Biochemist: What is the exposed tyrosine on this target, the one with other tyrosines close by?

Structural biologist: It belongs to a helical patch on a WbqC-like protein from Flammeovirgaceae, where a 68-residue minibinder is modelled. The structures and outcomes we discuss all come from computer prediction, with no assay behind them.

Biochemist: Here is the target: MKEAIIDLHYFPNIEYFSILSKLDVVYLEAKENFQKQTYRNRCYILTANKVERLSVPLLGANKGLPIQEMKIDARESWQKQHWRAIQSAYGRSAYFEYYADMIKEVLLGKEYTHLFELNYEILTFCLKILGVKCQIRLTEDFTPPQECDILDLRSAIHPKKEFGIINVQPYQQVFGEGFAPNLSILDLLFNEGPNASYILRMQESKFLS

And the starting binder: MSTTYEDARRAFAALGGPEHLHVDETDDGEEARFLDPANEHELLVLRGSKEPIRAILAKAHADWLKEN

A model of the two together, with the target as the first chain:
Amino acid sequence: MKEAIIDLHYFPNIEYFSILSKLDVVYLEAKENFQKQTYRNRCYILTANKVERLSVPLLGANKGLPIQEMKIDARESWQKQHWRAIQSAYGRSAYFEYYADMIKEVLLGKEYTHLFELNYEILTFCLKILGVKCQIRLTEDFTPPQECDILDLRSAIHPKKEFGIINVQPYQQVFGEGFAPNLSILDLLFNEGPNASYILRMQESKFLS
Amino acid sequence: MSTTYEDARRAFAALGGPEHLHVDETDDGEEARFLDPANEHELLVLRGSKEPIRAILAKAHADWLKEN
Repeated sequence: MKEAIIDLHYFPNIEYFSILSKLDVVYLEAKENFQKQTYRNRCYILTANKVERLSVPLLGANKGLPIQEMKIDARESWQKQHWRAIQSAYGRSAYFEYYADMIKEVLLGKEYTHLFELNYEILTFCLKILGVKCQIRLTEDFTPPQECDILDLRSAIHPKKEFGIINVQPYQQVFGEGFAPNLSILDLLFNEGPNASYILRMQESKFLS
Repeated sequence: MSTTYEDARRAFAALGGPEHLHVDETDDGEEARFLDPANEHELLVLRGSKEPIRAILAKAHADWLKEN
């Protein structure tokens, strides 16, 4: 049985889902403290001008609170701002018209008070669209990395790390002449549609065969 | 949509989603193959011009998702 523990991210990147596509069970780290400047509340999309960061605004982000206690700062209209950015970035992509309403619904159709709830809903939605069948479980206690008996991928996928766990194979993107790797799964979905599942499984992992 | 759309809908339903769909470029367009996970036999093969194949697959997948 292939299993791993990983931290839960906002609209996780392609590398994240490629890993999950190779697991039987994933344990989402539910007992950690929030860490700033990570994918926990950030994702990246490719716009006409640049790779753009979408950040979920949080209350008390500097306090290192337990991840499940992190509240979203509802005073900002971040849901509409993120949707407008996604629409602008991907509105001309091959598959936008087929998936846009579903993504809009998950992002705008519900009021989220906590970051963990938002990320969990987005993760399960993405797994369904991508056909990724791994079983999701939540950790019940915090296990330090030194004591972890399963593959520990917490903090392995991080914005400040040049290389992740896999080499992402190129696919056609809306903008740019080269390939921008490891963007949000939104980039793969809107550019490859139903074929996204195959592309995720084709990726080579040094930890999973 | 045509009989091809209905075939794709049945394939997504039979396989429970896109996990066993492979889309490859060909000299003349694209080939989409839905593979039986038990034996890798081709349950359905769609071959044609790139954009019609992509549109059929995307619509069938999206419609399947809305019902499941």

How do they meet?

Structural biologist: That tyrosine is target Y98. The binder's second helix lies across it and target Y95, Y99, M102 and I129. A binder loop and the first strand reach target K133, P194, N195, Y198 and R201.

Biochemist: Mutations are all in the binder, each mutant compared with the best design so far, the parent sequence. What does L21F+L57P+A58V+K59R do?

Structural biologist: Predicted binding is greatly reduced, and no reliable pose emerges. Proline at 57 may disrupt the second helix, and valine may crowd the spot where A58 meets target Y95 and Y98, but neither is tested alone.

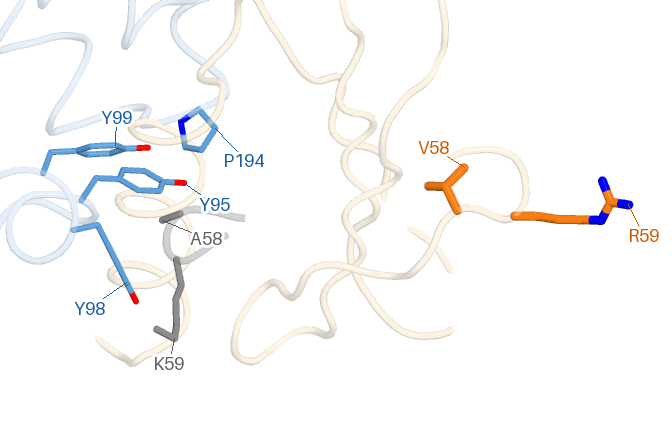
A58V and K59R overlaid on the parent pose near target Y95 and Y98, with old side chains gray, new ones orange and target residues blue. Only one of the repeated predictions is pictured each time, with dashes for its possible hydrogen bonds; a bond that most other predictions lack is treated as absent in the text.

Biochemist: And V23I+A55F+L57I+A58S?

Structural biologist: Predicted binding is essentially unchanged. F55 and I57 turn glancing contacts into packing against target Y98 and P194 respectively, while I23 and S58 keep their predecessors' partners. Extra contact brings no net gain, so the parent stays.

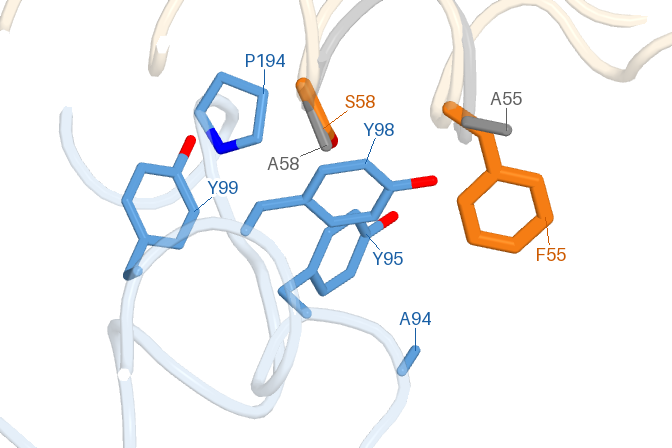
A58S and A55F beside target Y95 and Y98.

Biochemist: What about F12Y+A58K?

Structural biologist: Predicted affinity falls sharply, leaving no trustworthy pose. F12, in the first helix, only brushes target P194. A long, charged lysine may not fit against the tyrosines where alanine and serine do, though F12Y could contribute.

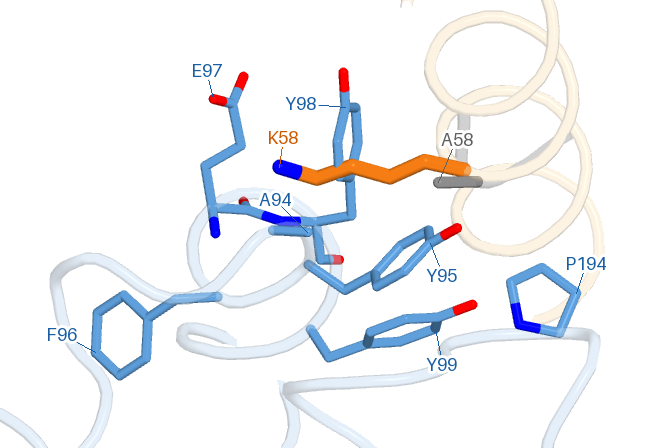
A58K overlaid on the parent pose near target Y95, Y98 and Y99.

Biochemist: How does H20Q+L21E+A62S+L65A fare?

Structural biologist: It is predicted to weaken binding severely, and its placement is uncertain. Parent L21 rests on target P194, and L65 on M102, K128 and I129. Charging one leucine and shortening the other plausibly sacrifices hydrophobic contact.

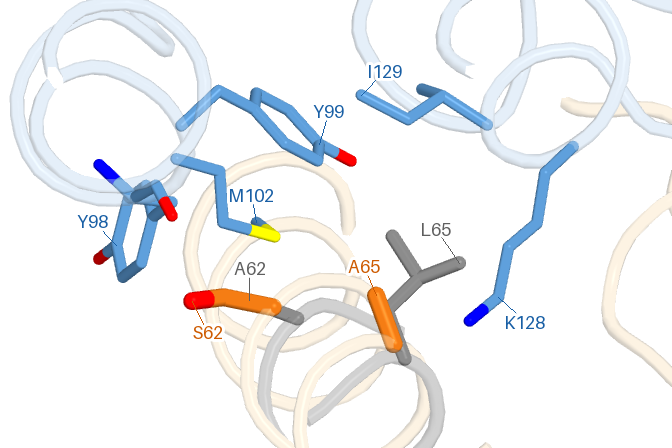
L65A and A62S overlaid on the parent pose near target Y98, M102 and I129.

Biochemist: A62T alone?

Structural biologist: This mutation is predicted to strengthen binding. Alanine meets only target Y98; threonine also reaches Y99 and M102, probably filling spare room. Binder K66 gains contact with M102 as K59 eases off Y98. This becomes the parent sequence.

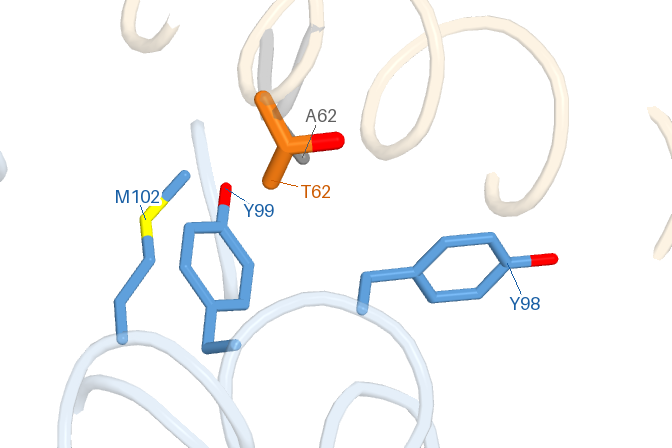
A62T beside target Y98, Y99 and M102.

Biochemist: Then L21V+V23Q, on the first strand?

Structural biologist: Predicted affinity falls. Q23 adds hydrogen bonds to target Y95 and the N195 backbone, but the shorter V21 loses its packing against P194. New hydrogen bonds may not repay the cost of stripping water from glutamine, though either mutation could be responsible.

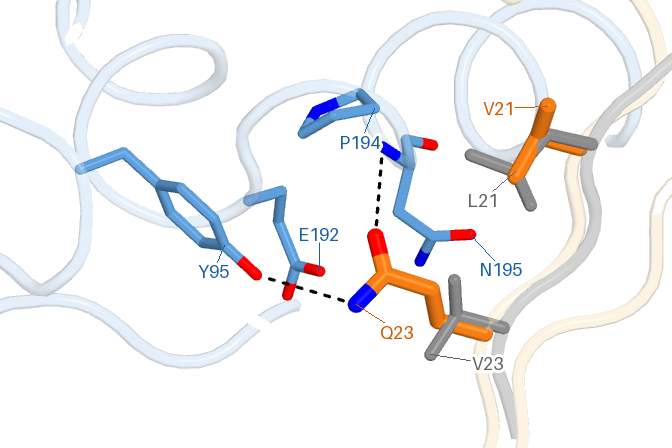
V23Q and L21V near target Y95, P194 and N195.

Biochemist: What happens with A55M?

Structural biologist: Predicted binding stays about level. Methionine lies against target Y98, which alanine only grazes, yet that contact seems to add little. The parent keeps A55.

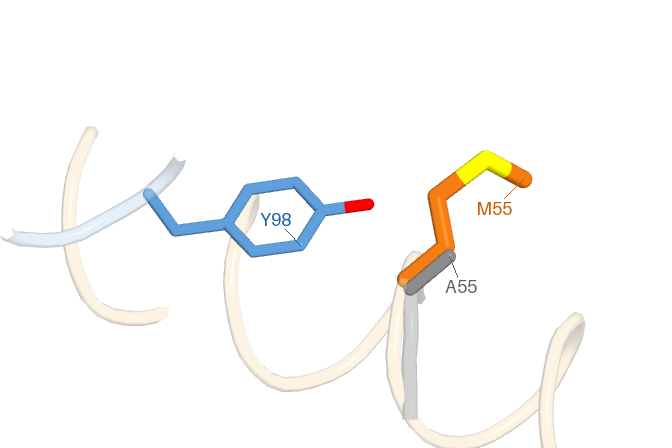
A55M beside target Y98.

Biochemist: And E19Y, in the loop?

Structural biologist: Predicted binding is much reduced. E19 lies along target R201 and makes a backbone hydrogen bond with it; tyrosine does neither. Binder P18 also loses contacts, and V23 its backbone hydrogen bond to target N195, suggesting that the ring displaces this whole stretch.

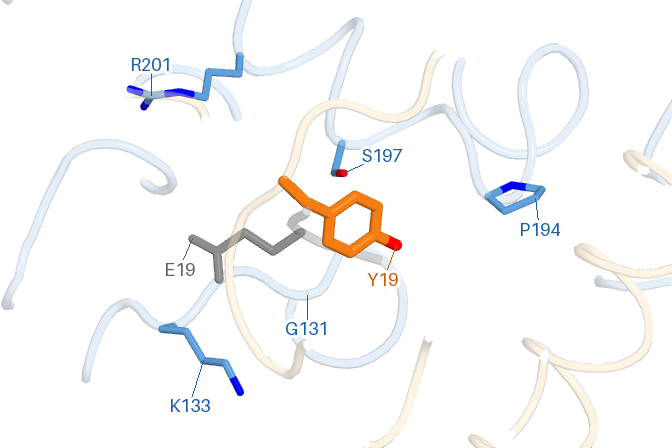
E19Y near target P194, S197 and R201.

Biochemist: What does K59A+N68L give?

Structural biologist: It is predicted to weaken binding. Position 59 only skims target Y98 either way. At the binder's C-terminus, L68 trades a backbone hydrogen bond to target K128 for packing, which may be a poor exchange, although K59A could also matter.

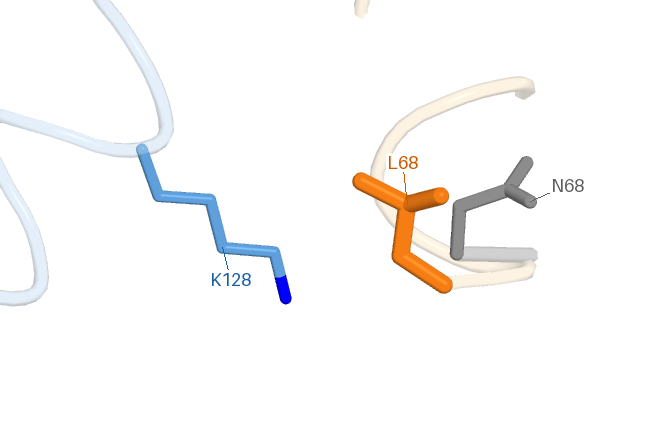
N68L beside target K128.

Biochemist: How about P18G+E19D+A55M+K59Y?

Structural biologist: Predicted affinity drops steeply, despite a salt bridge from D19 to target K133 and Y59 settling against Y98. The loop loses its hold on target R201, and G18 lacks proline's close fit against L130, G131 and S197. Flexible glycine may loosen the loop.

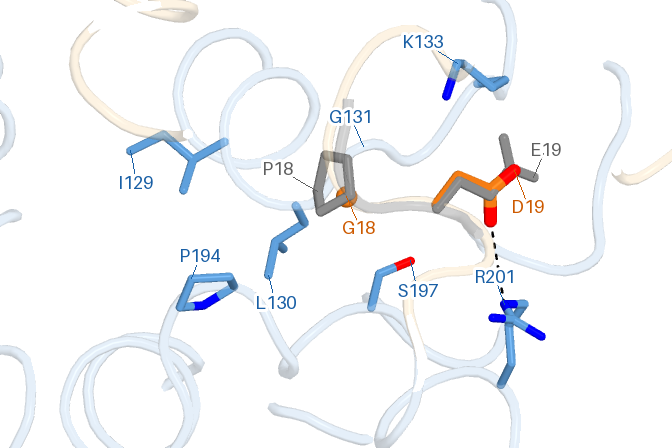
E19D and P18G near target G131, K133 and R201.

Biochemist: And R54E+A55Y+L57W+H61V?

Structural biologist: Predicted binding is drastically reduced, with no dependable pose. Parent H61 hydrogen-bonds to target Y99 and the I129 backbone, which valine's side chain cannot do. That is a plausible cause, but R54's contact with target Y95 is also at stake, and two bulky rings arrive.

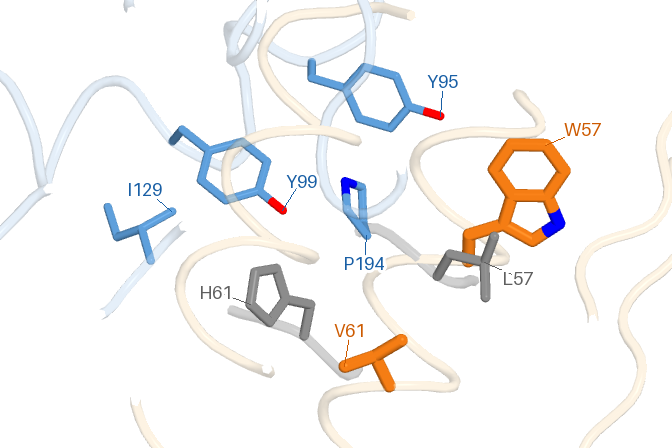
H61V and L57W overlaid on the parent pose near target Y99, I129 and P194.

Biochemist: What of G16D+H22R?

Structural biologist: Predicted affinity rises. D16 keeps the backbone hydrogen bond to target K133 and adds a salt bridge, as binder E19 forms one there too. R22, like histidine, lies against target Y198 and hydrogen-bonds to it. Charge pairing is the likely benefit, though the mutations are not separated. Both join the parent sequence.

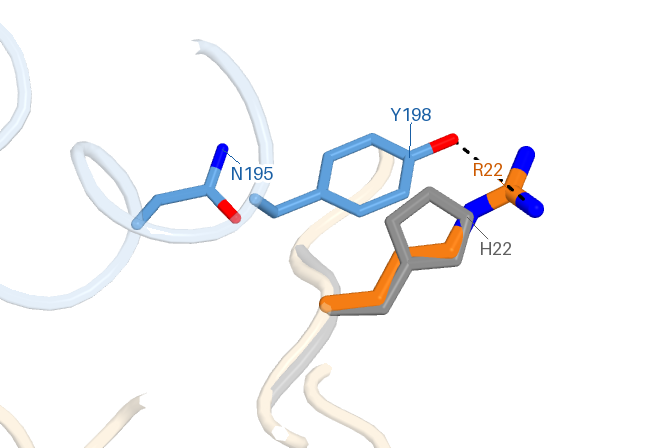
H22R near target N195 and Y198.

Biochemist: L21I?

Structural biologist: There is little change in predicted binding. Isoleucine sits more loosely against target P194, and small contacts are gained and lost elsewhere. Close packing there appears dispensable, but the parent retains leucine.

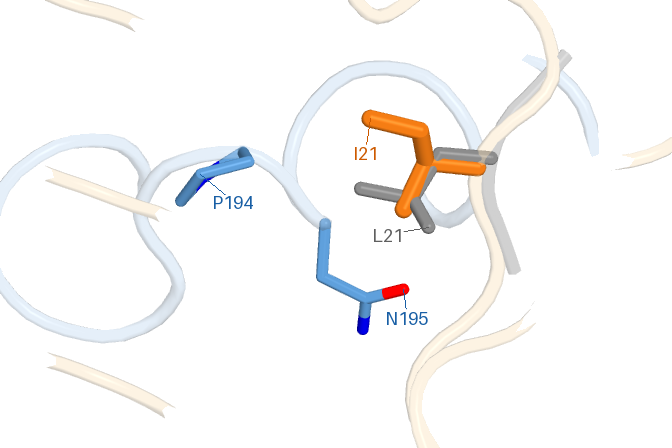
L21I near target P194 and N195.

Biochemist: What follows from D16E+L21K+V23L+L65F?

Structural biologist: This mutant is predicted to weaken binding greatly. E16 loses the salt bridge and backbone hydrogen bond to target K133, L23 lets go of N195, K21 leaves P194, and binder R22 loses its hydrogen bond to Y198. F65 additionally reaches target F125, apparently without compensating.

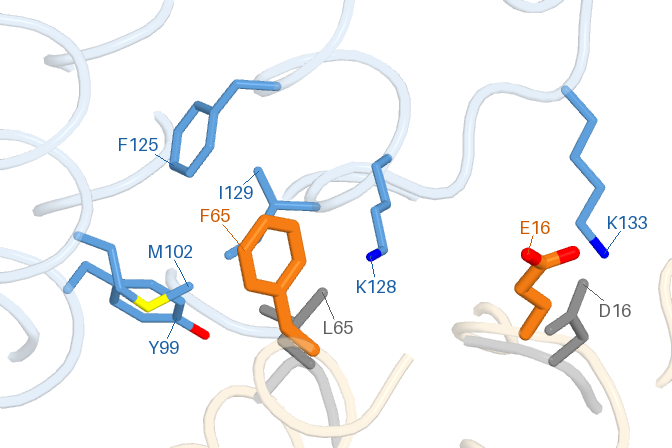
L65F and D16E near target M102, F125, I129 and K133.

Biochemist: And E19S?

Structural biologist: Predicted binding holds roughly steady, so the parent stands. Serine gives up the salt bridge to target K133 but keeps the backbone hydrogen bond to R201, and binder L21 adds another. Tyrosine and aspartate both lose that bond, so backbone placement may matter more here than charge.

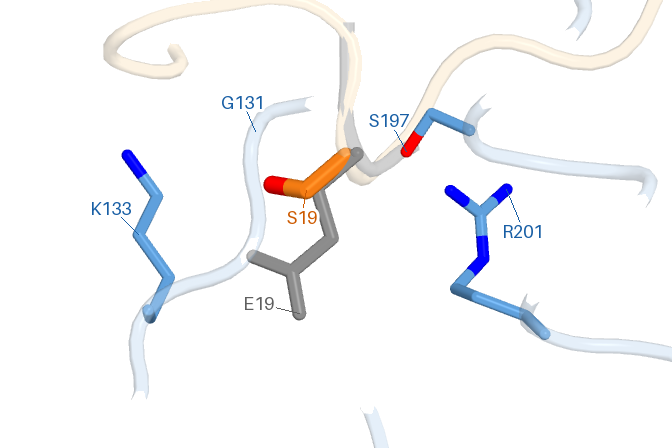
E19S near target G131, K133 and R201.

Biochemist: How does F12S+L15A+L57F+L65N come out?

Structural biologist: Predicted affinity falls a long way, and the pose is unresolved. F12 and L15 hardly contact the target, so shrinking them may instead unsettle the binder's fold. Polar N65 also seems ill suited to target M102 and I129.

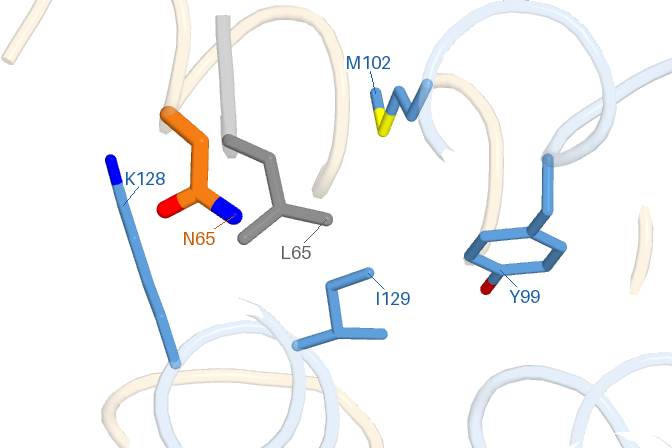
L65N overlaid on the parent pose near target M102, K128 and I129.

Biochemist: What about E30L+E40G+A55R+T62I?

Structural biologist: Predicted binding is improved. I62 keeps threonine's partners, target Y98, Y99 and M102, with a more hydrophobic side chain. R55 lies against Y98, and binder E51 now hydrogen-bonds to that tyrosine, despite approaching the like-charged target E97. Positions 30 and 40 make no lasting target contact. No single mutation can take the credit, and all four are carried forward.

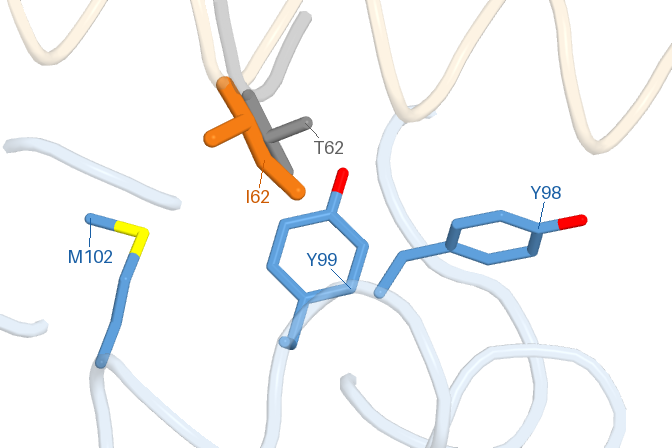
T62I beside target Y98, Y99 and M102.

Biochemist: And P18R+L65R?

Structural biologist: It is predicted to weaken binding heavily, with no credible pose. Arginines replace the proline against target G131 and S197 and the leucine against M102 and I129. Their bulk and charge, near target K128 and K133, probably suit these places poorly.

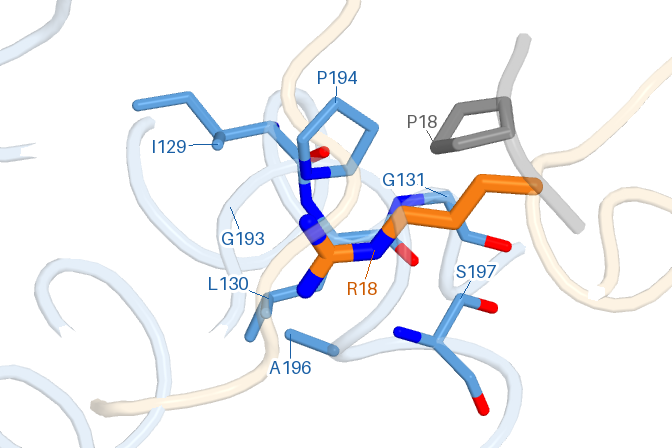
P18R overlaid on the parent pose near target G131, P194 and S197.

Biochemist: Which design is best overall?

Structural biologist: The one carrying G16D+H22R+E30L+E40G+A55R+A62I. Its predicted binding is far stronger than the starting binder's, and its interface is confidently modelled: MSTTYEDARRAFAALDGPEHLRVDETDDGLEARFLDPANGHELLVLRGSKEPIRRILAKAHIDWLKEN

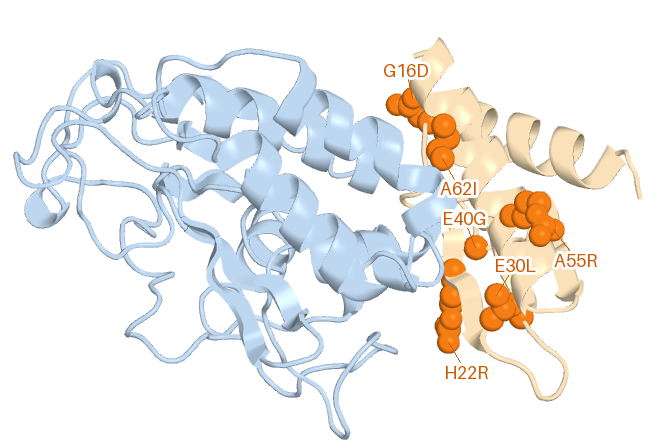
The final complex, with the target pale blue, the binder pale orange and side chains that differ from the start as orange spheres.

Biochemist: So what does this target want from a binder?

Structural biologist: On the second helix, the predictions favor threonine or isoleucine at 62 against target Y98, Y99 and M102, and a small residue at 58. They also favor keeping H61 for its hydrogen bonds and L65 against M102 and I129, although those two, like position 58, change only alongside other mutations. Position 55 accepts varied side chains, but more contact with Y98 is not enough in itself.

Along the loop and strand, they favor aspartate at 16 facing target K133, proline at 18, leucine or isoleucine at 21, and arginine at 22 against Y198, with backbone hydrogen bonds to the target's K133 and N195 and contact with R201 preserved. They argue against tyrosine at 19 and, less certainly, against proline within the helix, lysine at 58, or charged and polar replacements for the leucines at 21 and 65.